The starting design is a nanobody set against the molybdenum-pterin-binding protein MopA from Thermodesulfobacteriota.

Target: MSNKKFDMSGKLFIHMEDGKPLDFESIDLLEQVGIHGSIARTAREIGISYPKVWHTIDYLNRLSEKPLVVKSAGGRGGGGGTTLTEEGRKFLKRYRSIQRTHMRFIRQMEDRFFMK

Starting nanobody: QVQLQESGGGLVQAGGSLRLSCTASGRISISYVMGWFRQAPGKDREFVAAILWSNGVTDNAGSVKGRFTISRDNAKNTVYLQMNSLKPEDTAVYYCAANPSYYTARPRLYAYWGQGTQVTVSS

Backbone model:
Amino acid sequence: MSNKKFDMSGKLFIHMEDGKPLDFESIDLLEQVGIHGSIARTAREIGISYPKVWHTIDYLNRLSEKPLVVKSAGGRGGGGGTTLTEEGRKFLKRYRSIQRTHMRFIRQMEDRFFMK
Amino acid sequence: QVQLQESGGGLVQAGGSLRLSCTASGRISISYVMGWFRQAPGKDREFVAAILWSNGVTDNAGSVKGRFTISRDNAKNTVYLQMNSLKPEDTAVYYCAANPSYYTARPRLYAYWGQGTQVTVSS
């Protein structure tokens, strides 16, 4: 490394039928909504506007043949929430598998770039 | 904006175990990658393991696969490295590191670093 002046990185995008790219950040929002049970709590926790989280989730839900999230009845702490469907959980499981493979790929390419 | 503090290092006999902790002060967003690196005397800093803060997906260097496990506790802003079946070759200063936006195993690309904790494995 001492004689090297550059490094490498990469991003993976999933291109949807309408040509729009989905990056890992957009899919991470879906995962966080499932964890927090609320779009509003997710927005506060991540530091992103409520409309942006809402539109990302709405977009993912509309592109899926079956909904990835549904609104749920009010729970502890007030009004209705948002929960992952079984299809949402399957989607995220596939995403995590792809993400793990991509991380290993990046490490391998870094090794090859530096002749390891 | 993130400060990292490692703990849990020490002297251990070969075959033993240690658990390192790294506590962050400041906010860790979901985009962060948290990692452990180590540096043996006279060698460059090398990748040990990384974890995605958002969902806990991990990657480990081949040299520690099966022996070391990275994990996290989001509520405590803490990352752990469980080190089992320790070998004298694992002797190094272990550093916690964070990168706010993307996965890498390259130490130069990590934005935040702890001061390190010494792990010494005797034969």

Numbering runs sequentially along each chain, not by an antibody scheme. All structures and binding outcomes here are computed, and none is measured.

The nanobody's CDR2 lies against target helices around Asp28 and from Arg96 to Arg107, while CDR1 reaches target Gln32 and Ile46. CDR3 spans target Met103 to Phe114 and the loop carrying Asp7. Every change is made in the nanobody, and each candidate is built on and compared with the incumbent, the best design so far.

Asn55 hydrogen-bonds to target Glu31 and Gln99, Tyr103 rests on target Met103 and Ile106, and Arg106 forms a salt bridge with target Asp7. In the model, does Asn55→Asp + Tyr103→Glu + Arg106→Leu tighten or loosen the complex?

It loosens it greatly, leaving no reliable pose. Acids beside Glu31 and on a hydrophobic patch could both be costly, as could losing the salt bridge.

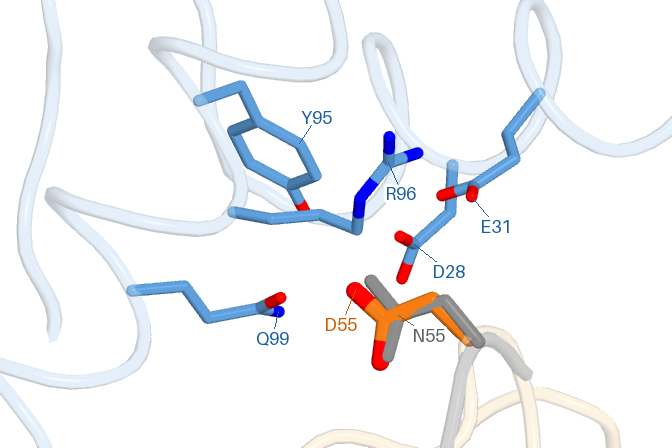
Asn55→Asp overlaid on the earlier pose near target Asp28, Glu31 and Gln99, with the old side chain gray, the new orange and target residues blue. Each close-up shows one of several predicted models, with close polar atoms joined by dashes; the text counts only contacts that most of the models share.

Arg27 hydrogen-bonds to the backbone of target Glu45, Tyr103 covers target Met103 and Ile106, and Arg108 pairs with target Asp7. Is Arg27→Lys + Tyr103→Met + Arg108→Lys a help, a hindrance or neither?

A large predicted hindrance, with no dependable placement. Charge is conserved, so the aromatic ring or arginine's hydrogen-bonding geometry may matter.

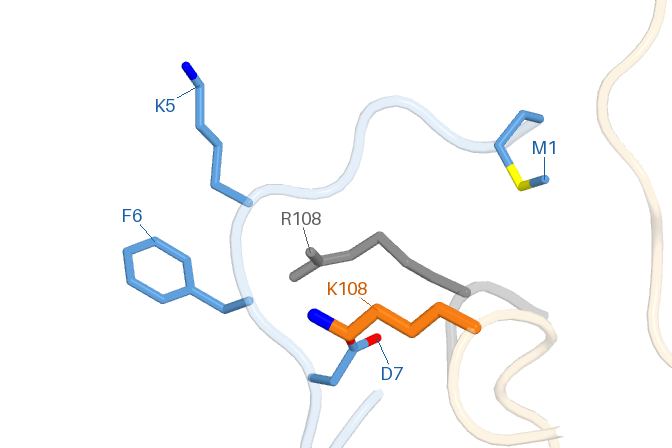
Arg108→Lys near target Lys5, Phe6 and Asp7.

Leu52 touches target Gln99 and Met103, Val57 touches target Arg96, Arg100 and Met103, and Thr104 hydrogen-bonds to target Glu110. Does Leu52→Phe + Val57→Ile + Thr104→Ser outperform the incumbent?

No, it is predicted to underperform badly, and its pose is uncertain. Two larger side chains may crowd the same stretch of helix.

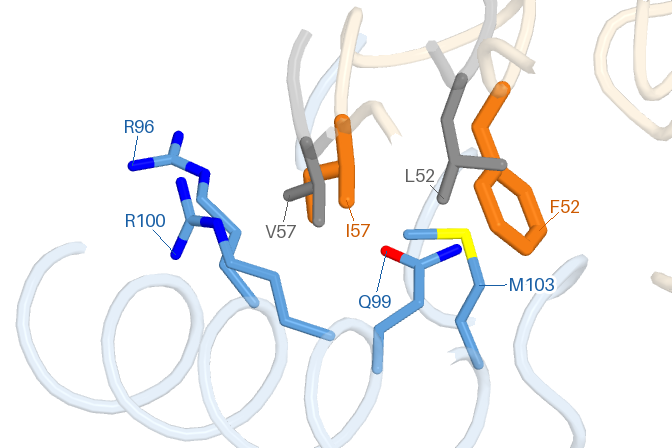
Val57→Ile and Leu52→Phe beside target Arg96, Gln99, Arg100 and Met103.

Leu52 and Asn55 both meet target Gln99, Thr58 grazes target Arg100 and Met103, and Asp59 forms a salt bridge with target Arg107. Is Leu52→Phe + Asn55→Tyr + Thr58→Asp + Asp59→Glu predicted to be the better binder?

No, far worse, and the model cannot place it confidently. The added rings may not fit, and a longer acid may misalign the salt bridge.

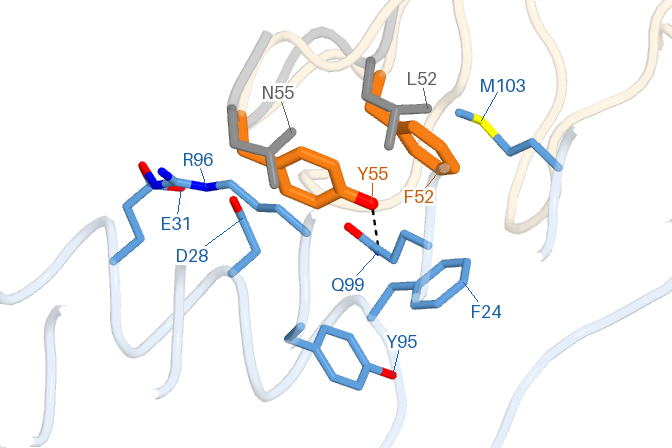
Asn55→Tyr and Leu52→Phe near target Asp28, Glu31, Gln99 and Met103.

Arg27 bonds to target Glu45, Asn55 to target Glu31 and Gln99, and Arg106 to target Asp7, while Val57 leans on target Arg96, Arg100 and Met103. Does Arg27→Gly + Asn55→Leu + Val57→Ala + Arg106→Leu undermine the incumbent's fit?

Yes, predicted binding weakens, and the pose shifts. Gly27 has no steady partner, Leu55 meets target Ile27 and Tyr95, and Ala57 touches only target Gln99. Leu106 still reaches target Asp7 but cannot form a salt bridge. The nanobody also loses its contacts with target Gln32, and the new packing apparently fails to compensate.

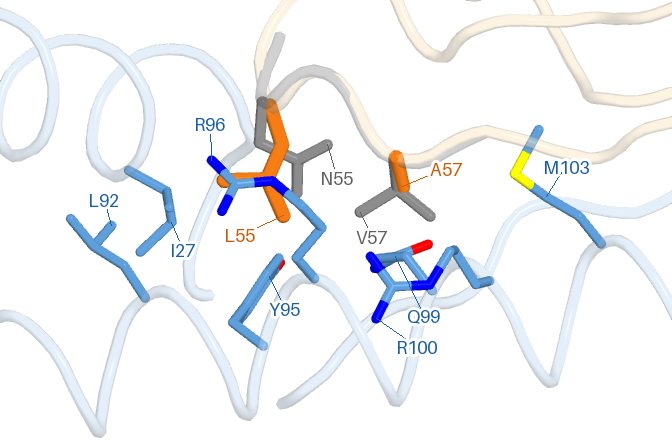
Asn55→Leu and Val57→Ala near target Ile27, Tyr95 and Gln99, with the old binder overlaid on the new pose.

Ser54 touches target Asp28 and bonds through its backbone to target Gln32. Ala105 rests on target Arg107, its backbone bonded to target Glu110. Does Ser54→Gly + Ala105→Thr tighten or loosen the modelled complex?

It tightens it, and this candidate becomes the incumbent. Both backbone bonds survive, and Thr105 adds a side-chain hydrogen bond to Glu110. Ile30 gains target Glu25 and Leu29, while Asn55 trades its bond to target Glu31 for one to Asp28. The new hydroxyl and the room left by glycine may both contribute.

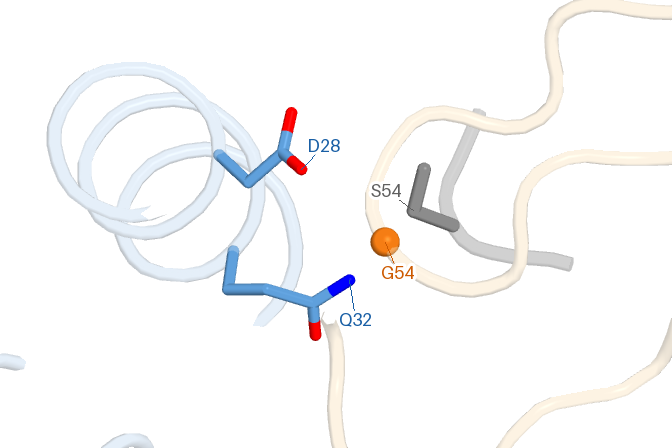
Ser54→Gly beside target Asp28 and Gln32.

Tyr102 lies on target Ser9, Thr104 bonds to target Glu110, and Arg108 pairs with target Asp7. What is the verdict on Tyr102→Trp + Thr104→Arg + Arg108→Thr?

A large predicted hindrance, with a shifted pose. Trp102 reaches target Lys11 and Phe24, Arg104 only brushes target Asp7 and Ser9, and Thr108 meets target Lys4. Losing both polar anchors probably outweighs the extra aromatic packing.

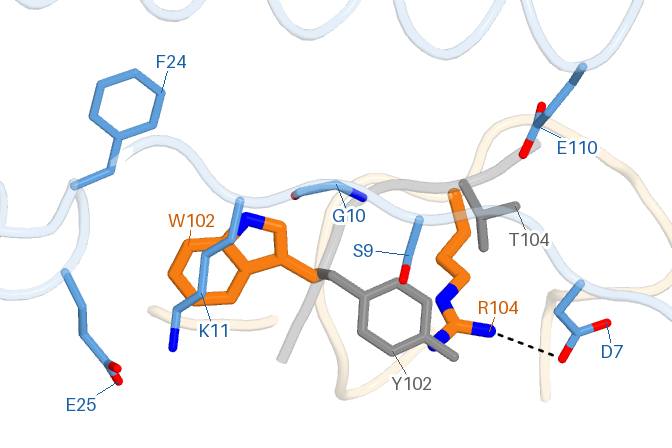
Tyr102→Trp and Thr104→Arg near target Asp7, Ser9, Lys11, Phe24 and Glu110.

Thr105 touches target Arg107 and bonds to Glu110 through backbone and side chain, while Leu109 lies against target Asp7. Does Thr105→Asn + Leu109→Ser outperform the incumbent?

No, it underperforms in the model. Asn105 keeps the backbone bond but turns its side chain to target Asp111. Ser109 hydrogen-bonds to Asp7, and Arg106 loses its packing there. These new bonds may be worth less than the fit they replace.

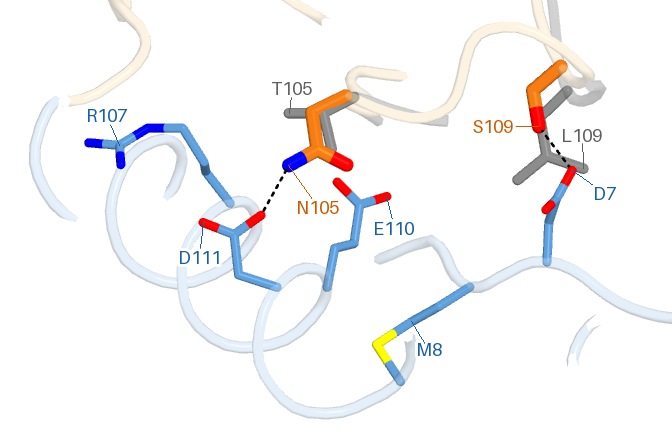
Thr105→Asn and Leu109→Ser near target Asp7, Arg107, Glu110 and Asp111.

Arg27 now only skims target Ile46 and Gly47, and Tyr102 touches target Ser9. Arg106 pairs with target Asp7 and lies along Glu110 and Phe114. Is Arg27→Ala + Tyr102→Phe + Arg106→Lys predicted to bind better?

No, worse. Ala27 makes no lasting contact, and Phe102 keeps Ser9. Lys106 retains Glu110 and Phe114 but loses Asp7, a plausible cause, since lysine lacks arginine's reach and broad charged tip.

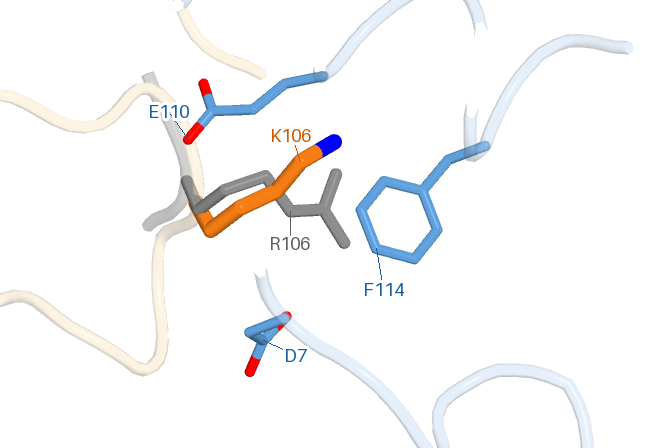
Arg106→Lys among target Asp7, Glu110 and Phe114.

Asn55 now hydrogen-bonds to target Asp28 and Tyr95, and Arg106 still pairs with target Asp7. Does Asn55→Tyr + Arg106→Tyr undermine the incumbent?

Yes, severely in the prediction, and no trustworthy pose emerges. Bulky neutral rings probably reproduce neither the compact amide's bonds nor the salt bridge.

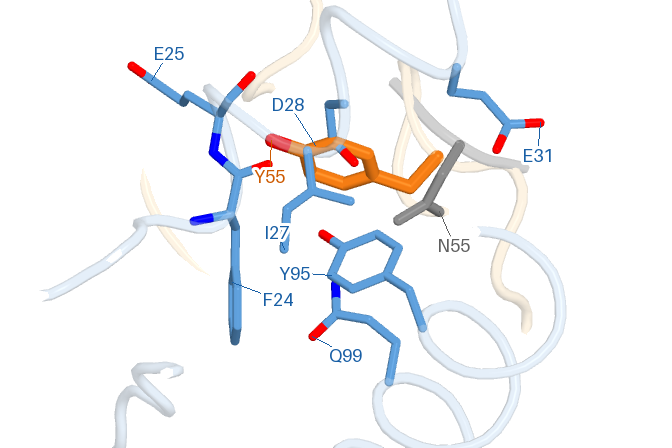
Asn55→Tyr overlaid on the earlier pose near target Asp28, Glu31 and Tyr95.

Val57 sits on target Arg96, Arg100 and Met103, while Thr105 holds target Arg107 and Glu110. Does Val57→Ile + Thr105→Gly tighten or loosen the computed complex?

It loosens it. Ile57 adds target Gln99, but Gly105 keeps only the backbone bond to Glu110. The nanobody's Asp59 and Asn60 also lose contacts with Arg107, suggesting weaker support around that arginine.

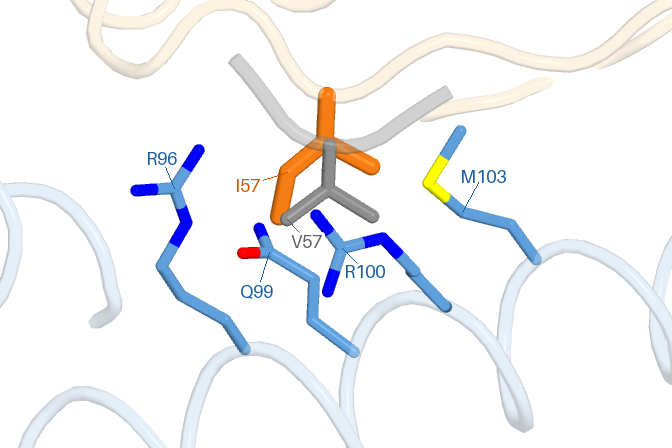
Val57→Ile against target Arg96, Gln99, Arg100 and Met103.

Gly54 bonds to target Gln32, Tyr102 touches target Ser9, Tyr103 covers target Met103 and Ile106, and Arg108 pairs with target Asp7. Does Gly54→Met + Tyr102→Val + Tyr103→Asp + Arg108→Tyr help or hinder?

It is predicted to hinder greatly, with no settled pose. A charge on the hydrophobic patch and a missing salt bridge are both plausible causes.

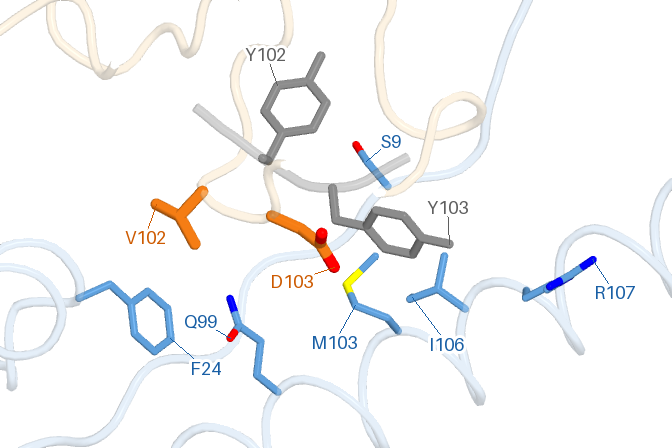
Tyr103→Asp and Tyr102→Val near target Ser9, Met103 and Ile106.

Trp53 grazes target Gln32, and Thr58 grazes target Arg100 and Met103. Asp59 and Arg108 form salt bridges with target Arg107 and Asp7, respectively. Does Trp53→His + Thr58→Ile + Asp59→Glu + Arg108→Ala outperform the incumbent?

No, it falls far behind in the model and cannot be placed reliably. Removing one salt bridge while lengthening the other's acid may disturb both anchors.

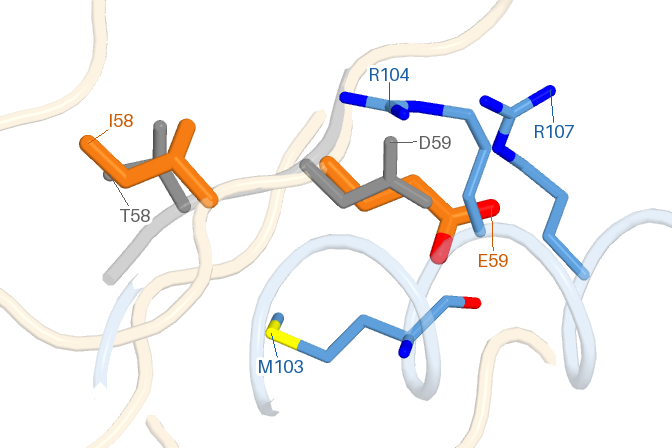
Asp59→Glu and Thr58→Ile overlaid on the earlier pose beside target Met103, Arg104 and Arg107.

Ser31 has no steady partner, Leu52 rests on target Gln99 and Met103, and Asn55 bonds to target Asp28 and Tyr95. Is Ser31→Arg + Leu52→Pro + Asn55→Gly the better predicted binder?

No, it is far worse. Arg31 touches target Glu25 but brings its positive charge close to target Lys11. Pro52 keeps only Met103, and Gly55 loses the hydrogen bonds. Repulsion and a thinner CDR2 interface probably add up.

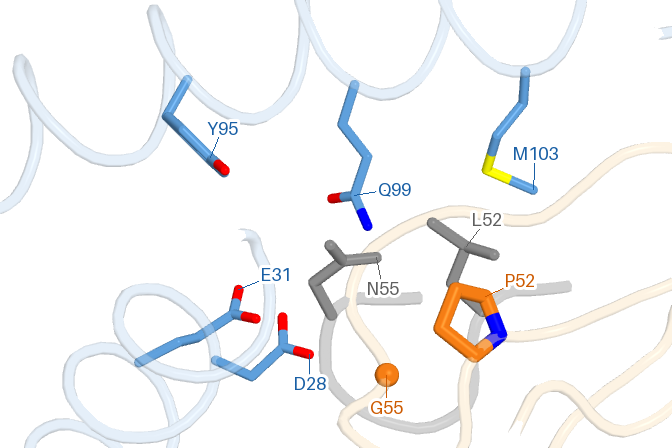
Asn55→Gly and Leu52→Pro near target Asp28, Tyr95, Gln99 and Met103.

Ile30 nestles against target Glu25, Asp28, Leu29, Gln32 and Ile46. Ser31 and Val33 have no steady partners, and Thr58 skims target Arg100 and Met103. Does Ile30→Leu + Ser31→Thr + Val33→Ile + Thr58→Lys undermine the incumbent?

No, it improves predicted binding and takes over as incumbent. Leu30 keeps that patch except Glu25, which Thr31 picks up. Ile33 stays out of contact, and Lys58 remains marginal. In CDR3, Tyr102 leaves target Ser9, while Tyr103 and Thr104 gain hydrogen bonds to the backbone of target Gly10 and Met8, respectively. Better seating of both loops may explain the gain, though no single change can be credited.

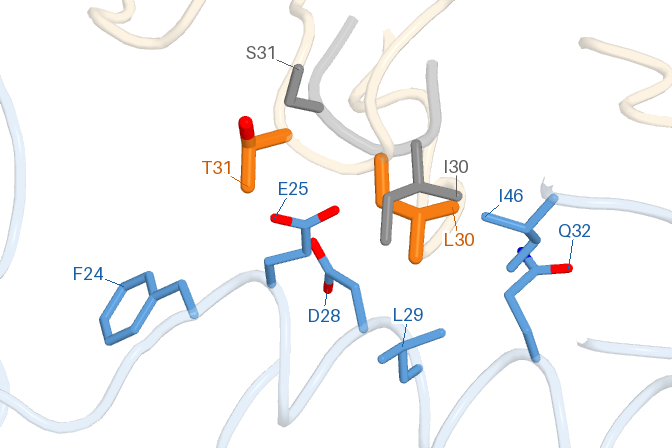
Ile30→Leu and Ser31→Thr near target Glu25, Leu29, Gln32 and Ile46.

Asn55 bonds to target Asp28, Val57 lies on target Arg96, Gln99, Arg100 and Met103, and Tyr102 now touches target Lys11. In the model, does Asn55→Val + Val57→Trp + Tyr102→Thr tighten or loosen the complex?

It loosens it greatly, and the pose is unresolved. Valine cannot supply the side-chain hydrogen bond, and tryptophan may be too large against the helix.

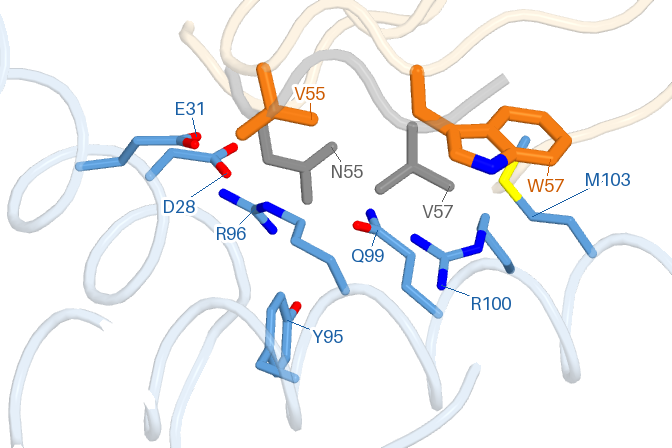
Asn55→Val and Val57→Trp near target Asp28, Arg96, Arg100 and Met103.

Ser101 brushes target Lys11, Tyr102 rests on it, and Tyr110 has no steady partner. Is Ser101→Asn + Tyr102→Gly + Tyr110→Trp a help, a hindrance or neither?

A predicted help, making this the new incumbent. Asn101 and Trp110 have no stable target contacts, Gly102 only skims target Ser9, Gly10 and Lys11, and Val57 loses target Met103. The contacts do not explain the gain, though glycine might let CDR3 bend more comfortably.

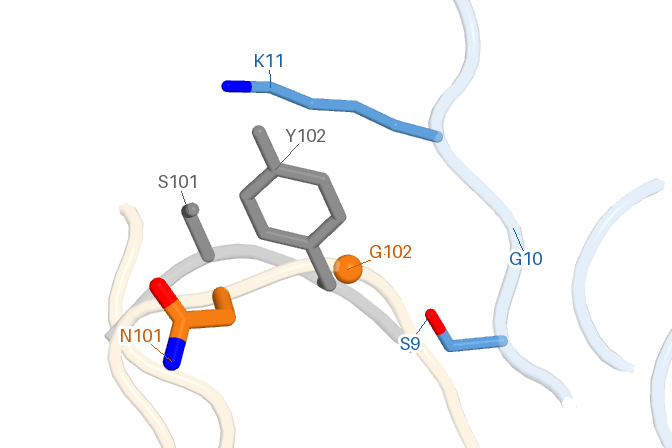
Tyr102→Gly and Ser101→Asn beside target Ser9, Gly10 and Lys11.

This design is the best overall, predicted to bind far better than the start and with a confidently modelled interface. It carries Ile30→Leu + Ser31→Thr + Val33→Ile + Ser54→Gly + Thr58→Lys + Ser101→Asn + Tyr102→Gly + Ala105→Thr + Tyr110→Trp.

Final nanobody: QVQLQESGGGLVQAGGSLRLSCTASGRISLTYIMGWFRQAPGKDREFVAAILWGNGVKDNAGSVKGRFTISRDNAKNTVYLQMNSLKPEDTAVYYCAANPNGYTTRPRLWAYWGQGTQVTVSS

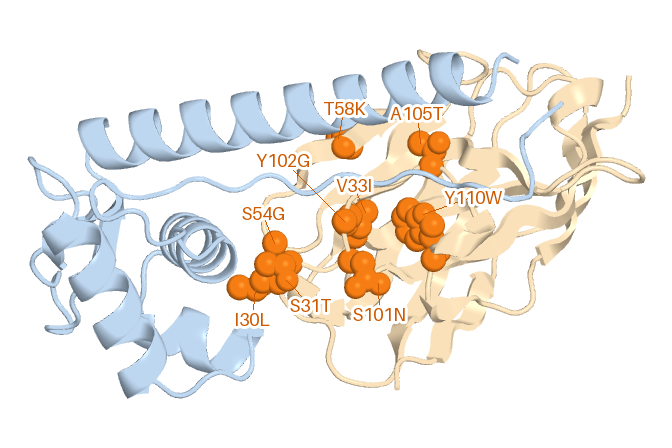
The final complex, with the target pale blue, the nanobody pale orange and side chains that differ from the start as orange spheres.

Changes always come in groups here, so each position's preference is an inference. The predictions favor arginines at nanobody positions 106 and 108 for target Asp7, a short acid at 59 for target Arg107, and threonines at 104 and 105 for target Glu110. They favor tyrosine at 103 over target Met103 and Ile106, with moderate aliphatic side chains at 52 and 57 along the same helix. Near target Glu25 to Gln32, they favor leucine at 30, threonine at 31, glycine at 54 and a hydrogen-bonding asparagine at 55. Position 102 can do without a side chain.

The predictions argue against bulky rings at 52, 55 and 57, acids at 103, a positive charge beside target Lys11, and assuming that lysine or glutamate can stand in for the arginines and aspartate that form the salt bridges.